# Fitting a nanobody to a bacterial ester cyclase

The nanobody covers a largely hydrophobic surface of a bacterial ester cyclase. This patch takes in a helix near the C-terminus, the strand before it, the proline-rich tail after it and two neighbouring loops.

Target sequence: MDHAATVRRLYDLLSAGDVDRFGELLADDFVEHEETPGLAPTKEGVKAFFRMYLAAFPDLRMEPEDVLVSGDKAVARVRATGTHQGEFMGIPATGRSVDVQLIDIFRFGDGLVREHWGVIDALAMMQQLGVVPEGPPA

Starting nanobody sequence: QVKLEESGGGLVQAGGSLRLSCAASGRTFSILAMGWFRQTPGKERELVAAIFIGSGGAHYADSVKGRFTISRDNAKSTVYLQMNSLKPEDTAVYYCAALLSHSGVLYWGPGTQVTVSS

Predicted starting complex, target first:
């Protein structure tokens, strides 16, 4: 399976809520470089993170809008949407929707994801949830 | 990558005032916003106040508007919560939180107890 196909499958599985099959695309020695307080930077930590996300946003969708492959790495520009219907990392459900961009970088080995780096438009997300005030108009 | 340290909690009589401080250290340049949440036992954390580090725009929960003021000192990477006209229902553990530019989760301080006696 080429790297771009694997990347799109990762997001399809997360959007389907299938964290177990998502985890099967990660190597046993997978390393997560985007640390979350309280979670290990491992395959099991990332699975736990997405279980928490899906519990809080049961309608989570992640749609890759662009996927670029170079060597053993792939880069995805992703649109993530969902409705905040459960507690997430200390924030009670707001009932608000999110629609944000993120960039993910994956390194592959033997057909599996071995490392991940990522950034999310965190300000947009927290403003949409009403947790952080809106900035001044542009 | 960011560490938050709260101070200023304690016991105060109703009608009194307290000032909480939250100092951030580490990769503080990445902080977009900071704020305060509070929690009583058996209840969910609730947002009290937040401030956007760049613009200084502030937001308050309805229950504290007019009584609490959030402010910042960007040179010290510190935010403050001035709590005036305190009521017994303000009794809670107050947690500082920070939002970083690249993270979809908040970073939390360990919390400081505020107790308002009647």
């Amino acid at each position: 399976m080429d790297h771009a196909a694997t990347v799109r499958r990762l997001y399809d599985l997360l959007s389907a809520g299938d964290v177990d099959r998502f985890g099967e695309l990660l190597a046993d020695d997978f390393v997560e470089h985007e640390e979350t307080p309280g979670l290990a930077p491992t395959k099991e930590g990332v699975k736990a993170f997405f279980r928490m996300y899906l519990a809080a946003f049961p309608d989570l969708r992640m749609e890759p809008e662009d996927v670029l492959v170079s060597g053993d790495k792939a880069v995805a520009r992703v649109r993530a949407t969902g409705t905040h219907q459960g507690e997430f990392m200390g924030i009670p459900a707001t009932g608000r929707s999110v629609d944000v961009q993120l960039i993910d970088i994956f390194r592959f080995g033997d057909g599996l994801v071995r490392e991940h780096w990522g950034v999310i438009d965190a300000l947009a997300m927290m403003q949409q949830l009403g947790v952080v005030p809106e900035g001044p108009p542009a | 990558q960011v560490k938050l340290e709260e101070s200023g909690g304690g016991l105060v009589q109703a009608g009194g005032s307290l000032r909480l401080s939250c100092a951030a250290s580490g990769r503080t340049f990445s902080i977009l916003a900071m704020g305060w949440f509070r929690q009583t036992p058996g209840k969910e954390r609730e947002l009290v106040a937040a401030i956007f580090i760049g613009s200084g725009g502030a937001h308050y929960a309805d229950s504290v508007k007019g009584r609490f003021t959030i402010s910042r000192d960007n040179a010290k990477s510190t935010v403050y919560l001035q709590m005036n006209s305190l009521k017994p229902e303000d009794t809670a553990v107050y947690y500082c939180a920070a939002l970083l530019s690249h993270s979809g989760v908040l970073y939390w301080g360990p919390g400081t107890q505020v107790t308002v006696s009647s």

Residues are numbered sequentially along each chain, not by an antibody scheme. All structures and all gains or losses in binding are computed predictions, unchecked by experiment. Each design is built from and compared with the template, the best sequence so far.

## 1. Y107F

What happens when binder Tyr107, in CDR3, becomes phenylalanine?

Prediction: Y107F is predicted to destabilize the complex. Tyr107 rests against target Pro37, whereas the mutant cannot be placed reliably. Since phenylalanine keeps the ring, the hydroxyl may matter, although no contact shows why.

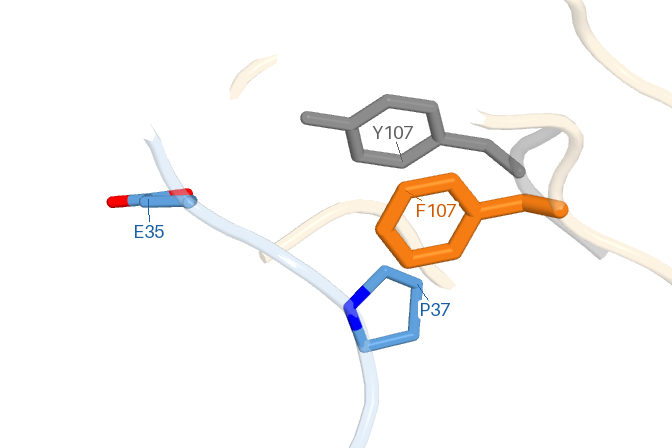
Y107F beside target Glu35 and Pro37, with the old side chain gray, the new one orange and target residues blue. Only one of the repeated predictions is pictured each time, with dashes for its possible hydrogen bonds; the text counts only contacts that most of the models share.

## 2. L106W

How does tryptophan fare in place of binder Leu106, in CDR3?

Prediction: L106W is expected to destabilize the complex. Leucine lies against target Ile91 and Met126. The mutant's binding geometry is uncertain, but an indole ring may be too bulky here.

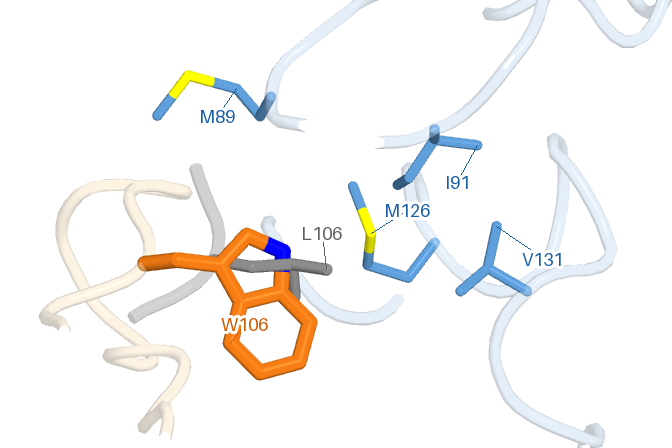
L106W with target Met89, Ile91, Met126 and Val131.

## 3. L106K

What does lysine do at the same position?

Prediction: Strong destabilization is predicted for L106K. No dependable model of this complex emerges. Putting a charge beside the nonpolar target residues Ile91 and Met126 plausibly carries a desolvation cost.

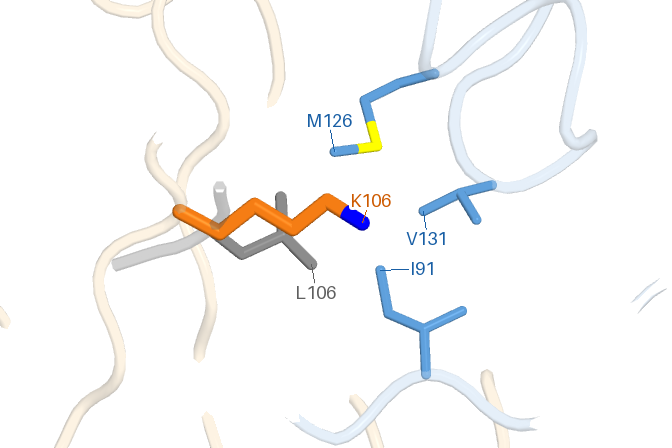
L106K, overlaid on the template's pose, with target Ile91, Met126 and Val131.

## 4. L32F

What follows from changing binder Leu32, in CDR1, to phenylalanine?

Prediction: L32F is predicted to destabilize the complex. Leu32 only grazes target Leu123 and the mutant has no trustworthy placement, so the contacts leave this result unexplained.

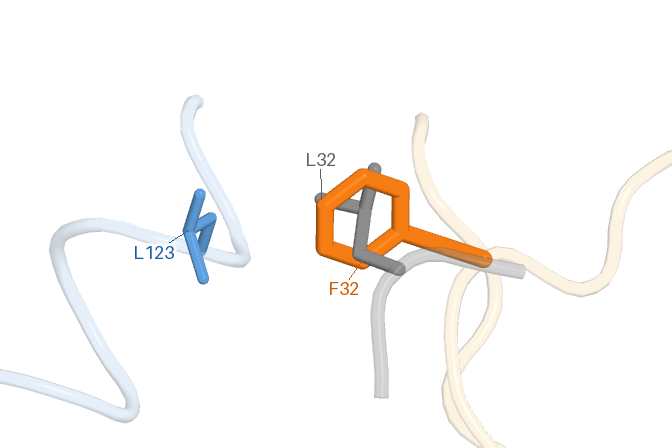
L32F beside target Leu123.

## 5. A33M and F52A

What if binder Ala33 in CDR1 becomes methionine while Phe52 in CDR2 becomes alanine?

Prediction: The pair is predicted to leave stability about unchanged, and the template stays. Binder Met33 reaches target Val132, where alanine had no steady partner. Position 52 gives up target Leu123 and only brushes Pro137, while binder His102 loses its backbone hydrogen bond with target Ile120. The gain may offset the losses.

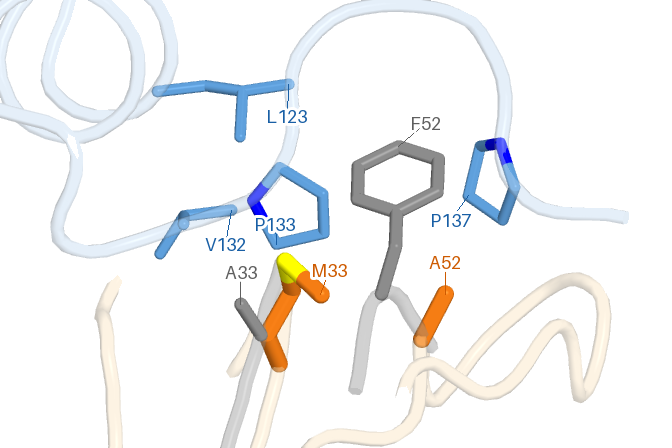
F52A and A33M with target Leu123, Val132, Pro133 and Pro137.

## 6. S103D

How does the complex respond to aspartate in place of binder Ser103, in CDR3?

Prediction: A less stable complex is computed for S103D. Serine lightly touches target Ile120 and Ala122, and the mutant's position is unresolved. Repulsion from the nearby target residues Glu34 and Glu35 is one possible cause.

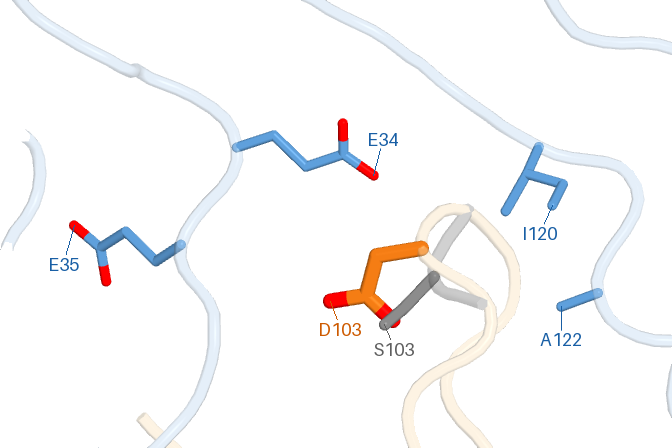
S103D with target Glu34, Glu35, Ile120 and Ala122.

## 7. G104M

What happens when binder Gly104, in CDR3, becomes methionine?

Prediction: G104M is predicted to stabilize the complex, and this design becomes the template. Glycine only skims target Phe88, Ile120, Ala122, Met125 and Met126. Methionine nestles against target Phe49, Tyr53, Ile120 and Met125, suggesting that its flexible, nonpolar chain fills a hydrophobic hollow.

Other shifts may contribute. Binder Phe52 gains target Pro133 and Pro137, and binder Ser55 forms a backbone hydrogen bond with Pro137. Meanwhile, binder Leu99 leaves target Leu123, and binder His102 loses its bond to target Ile120.

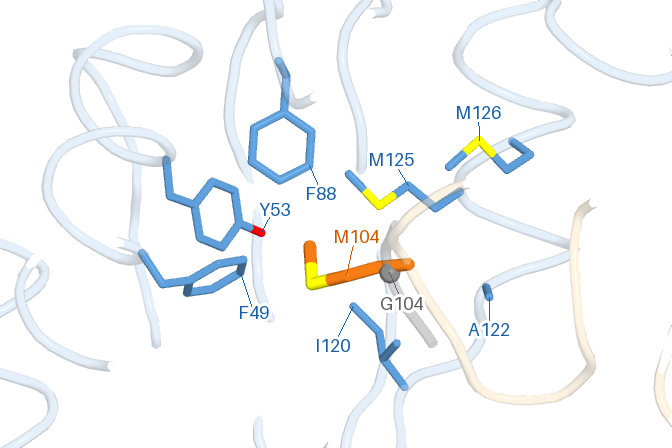
G104M with target Phe49, Tyr53, Phe88, Ile120, Ala122, Met125 and Met126.

## 8. A58T and H59W

What comes of replacing binder Ala58 with threonine and His59 with tryptophan, both in CDR2?

Prediction: Together, the mutations are predicted to destabilize the complex strongly. Trp59 keeps histidine's contact with target Pro133, but Thr58 loses alanine's faint touch there. Binder Phe52 parts from target Pro136, and binder Ser55 loses its hydrogen bonding to target Pro137. The hold on the tail appears to loosen, though this design alone cannot assign the cause to either mutation.

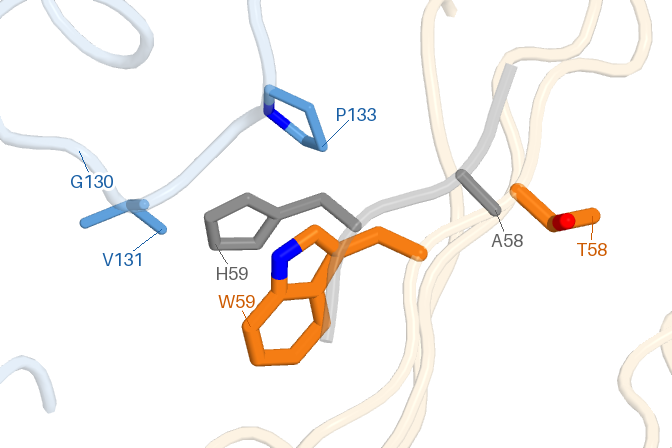
H59W and A58T with target Gly130, Val131 and Pro133.

## 9. S103Y and Y107H

What if binder Ser103 becomes tyrosine and Tyr107 becomes histidine, both in CDR3?

Prediction: A large loss of stability is expected from this pair. In the template, Ser103 grazes target Ile120 and Ala122, and Tyr107 leans on target Pro37. The mutant yields no reliable arrangement, so crowding at 103 and poorer packing at 107 both remain conjectures.

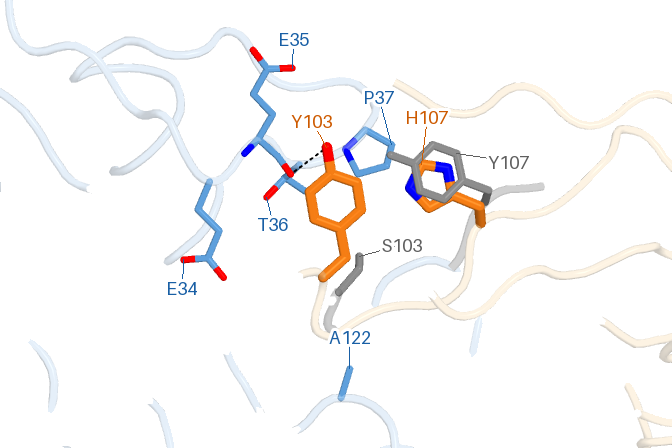
S103Y and Y107H with target Glu34, Glu35, Thr36, Pro37 and Ala122.

## 10. A58T

What does the binder's CDR2 mutation A58T do alone?

Prediction: A58T is predicted to destabilize the complex strongly, even without H59W. The slight contact with target Pro133 again disappears. Binder Phe52 again loses target Pro136, although binder Leu99 regains target Leu123. Branched threonine may disturb the shape of CDR2, but these modest changes do not fully explain so large an effect.

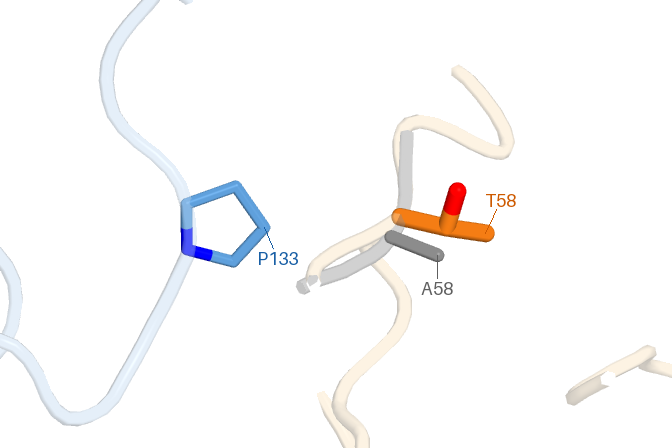
A58T beside target Pro133.

## 11. G54S and S103D

How do serine at binder Gly54 in CDR2 and aspartate at Ser103 in CDR3 fare together?

Prediction: The combination is computed to destabilize the complex. Ser54, like glycine, skims target Pro137 and Ala138. Asp103 keeps a light touch on target Ala122 but loses Ile120. S103D is also unfavorable on the earlier template, so it may contribute here, while the role of G54S is unknown.

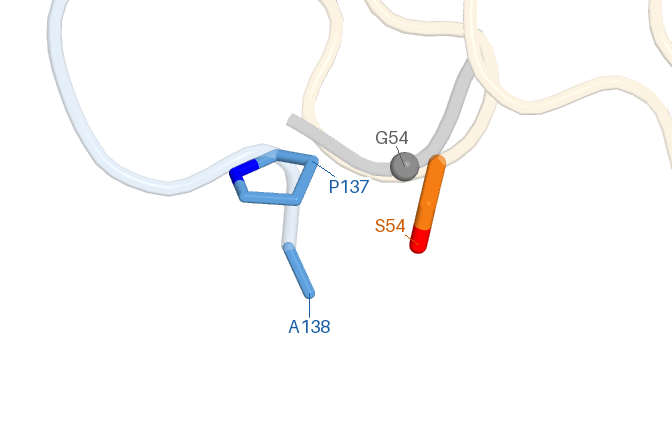
G54S with target Pro137 and Ala138.

## 12. A50T and M104A

What happens when binder Ala50 in CDR2 becomes threonine and Met104 in CDR3 becomes alanine?

Prediction: The pair is predicted to stabilize the complex, and both mutations enter the template. Ala50 only brushes target Val131, Val132 and Pro133, whereas Thr50 hydrogen-bonds to the Val131 backbone. Ala104 retains target Ile120 and Met125 but no longer reaches Phe49 or Tyr53. Binder framework residue Phe37 loses target Val131.

The new hydrogen bond may outweigh the lost packing, or a methyl group may suffice at 104. Neither mutation is tested alone.

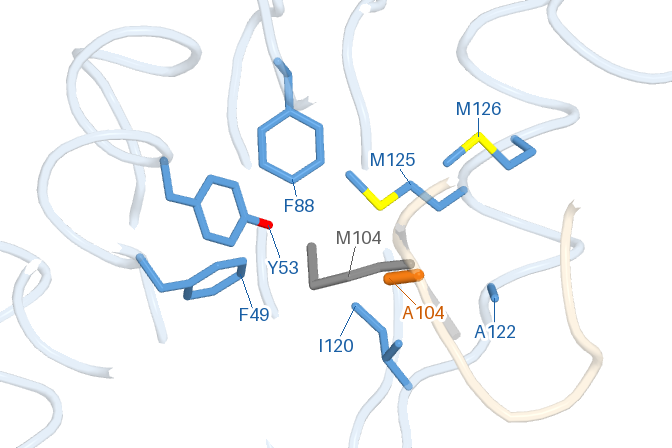
M104A with target Phe49, Tyr53, Phe88, Ile120, Ala122, Met125 and Met126.

## 13. H59W

What does the binder's CDR2 mutation H59W do by itself?

Prediction: Destabilization is predicted for H59W. Either ring sits on target Pro133. With tryptophan, binder Thr50, Val105 and Leu106 gain target Pro133, Phe88 and Met126, respectively. However, binder Leu32 loses target Pro137, and binder Phe52 loses both Pro136 and Pro137. The larger ring may displace the end of the tail.

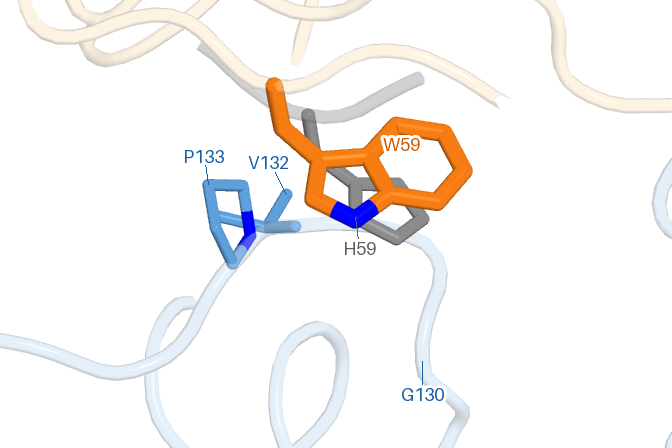
H59W with target Gly130, Val132 and Pro133.

## 14. G54E

How does glutamate fare in place of binder Gly54, in CDR2?

Prediction: G54E is expected to destabilize the complex. Glycine grazes target Pro137 and Ala138, while glutamate finds no lasting partner. Binder Thr50 and Ser55 lose hydrogen bonds to target Val131 and Pro137, respectively, and binder Leu32 leaves Pro137. New contacts from binder Phe52 to target Gly135, and from binder Leu99 to target Ala122 and Leu123, apparently do not compensate. This turn may need glycine's small size or flexibility.

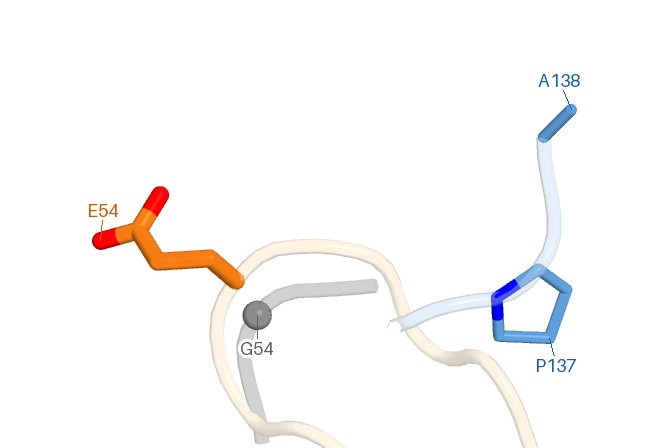
G54E with target Pro137 and Ala138.

## 15. L106S

What follows when binder Leu106, in CDR3, becomes serine?

Prediction: L106S is predicted to stabilize the complex and joins the template. Leucine's contact with target Ile91 gives way to a hydrogen bond with the backbone of target Met89. Binder His102 recovers its backbone bond with target Ile120, and binder Phe37 replaces binder Glu44 against target Pro92. Given the tryptophan and lysine results on the starting template, a small, uncharged hydrogen-bonding group may let CDR3 settle better.

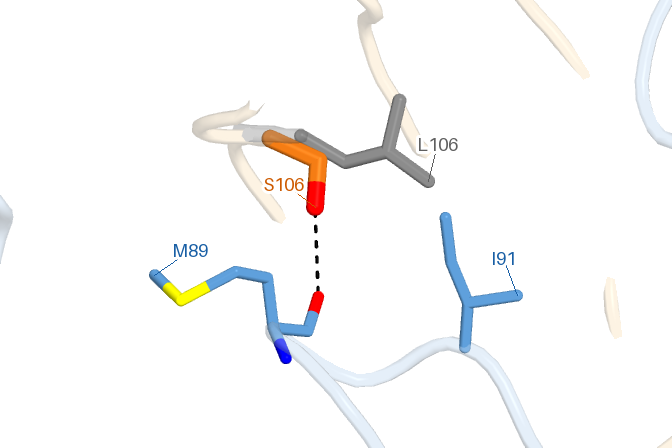
L106S with target Met89 and Ile91.

## The resulting nanobody

Design 15 is the best overall, with a complex predicted to be far more stable than the starting one and a confidently modelled interface. Relative to the start, it carries A50T, G104A (by way of methionine) and L106S.

Final sequence: QVKLEESGGGLVQAGGSLRLSCAASGRTFSILAMGWFRQTPGKERELVATIFIGSGGAHYADSVKGRFTISRDNAKSTVYLQMNSLKPEDTAVYYCAALLSHSAVSYWGPGTQVTVSS

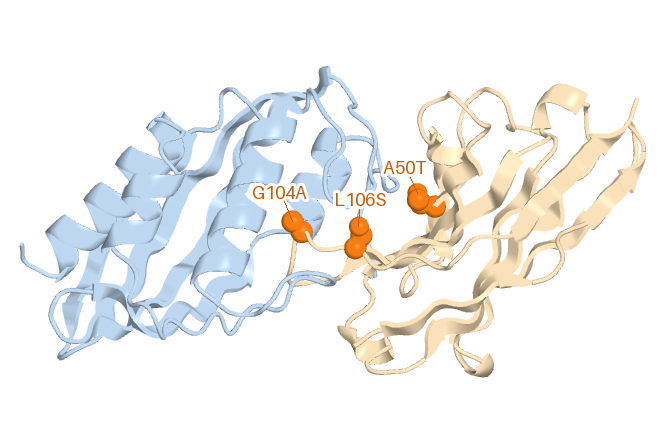
The whole final complex, with the target pale blue, the binder pale orange and side chains that differ from the start as orange spheres.

## What this target wants from a binder

Along the target's tail, the predictions favor packing against prolines combined with hydrogen bonds to the backbone. Binder Phe52 spans target Leu123, Val132, Pro133, Pro136 and Pro137, supported by binder Leu32 and His59. The binder's small polar Thr50 and Ser55 bond to target Val131 and Pro137, respectively.

In and beside CDR3, they favor nonpolar side chains on the helix, with binder Leu99 on target Met126 and binder Ala104 on target Met125. Methionine at 104 also outperforms glycine. Binder Val105 and Tyr107 cover target Pro37, binder His102 pairs backbones with target Ile120, and binder Ser106 and Trp108 both bond to the backbone of target Met89.

The predictions disfavor tryptophan or lysine at binder position 106, larger residues at 32, 58 and 59, acidic residues at 54 and 103, and removal of the Tyr107 hydroxyl. They also favor leaving Gly54 and Ala58 small, even though these residues scarcely meet the target.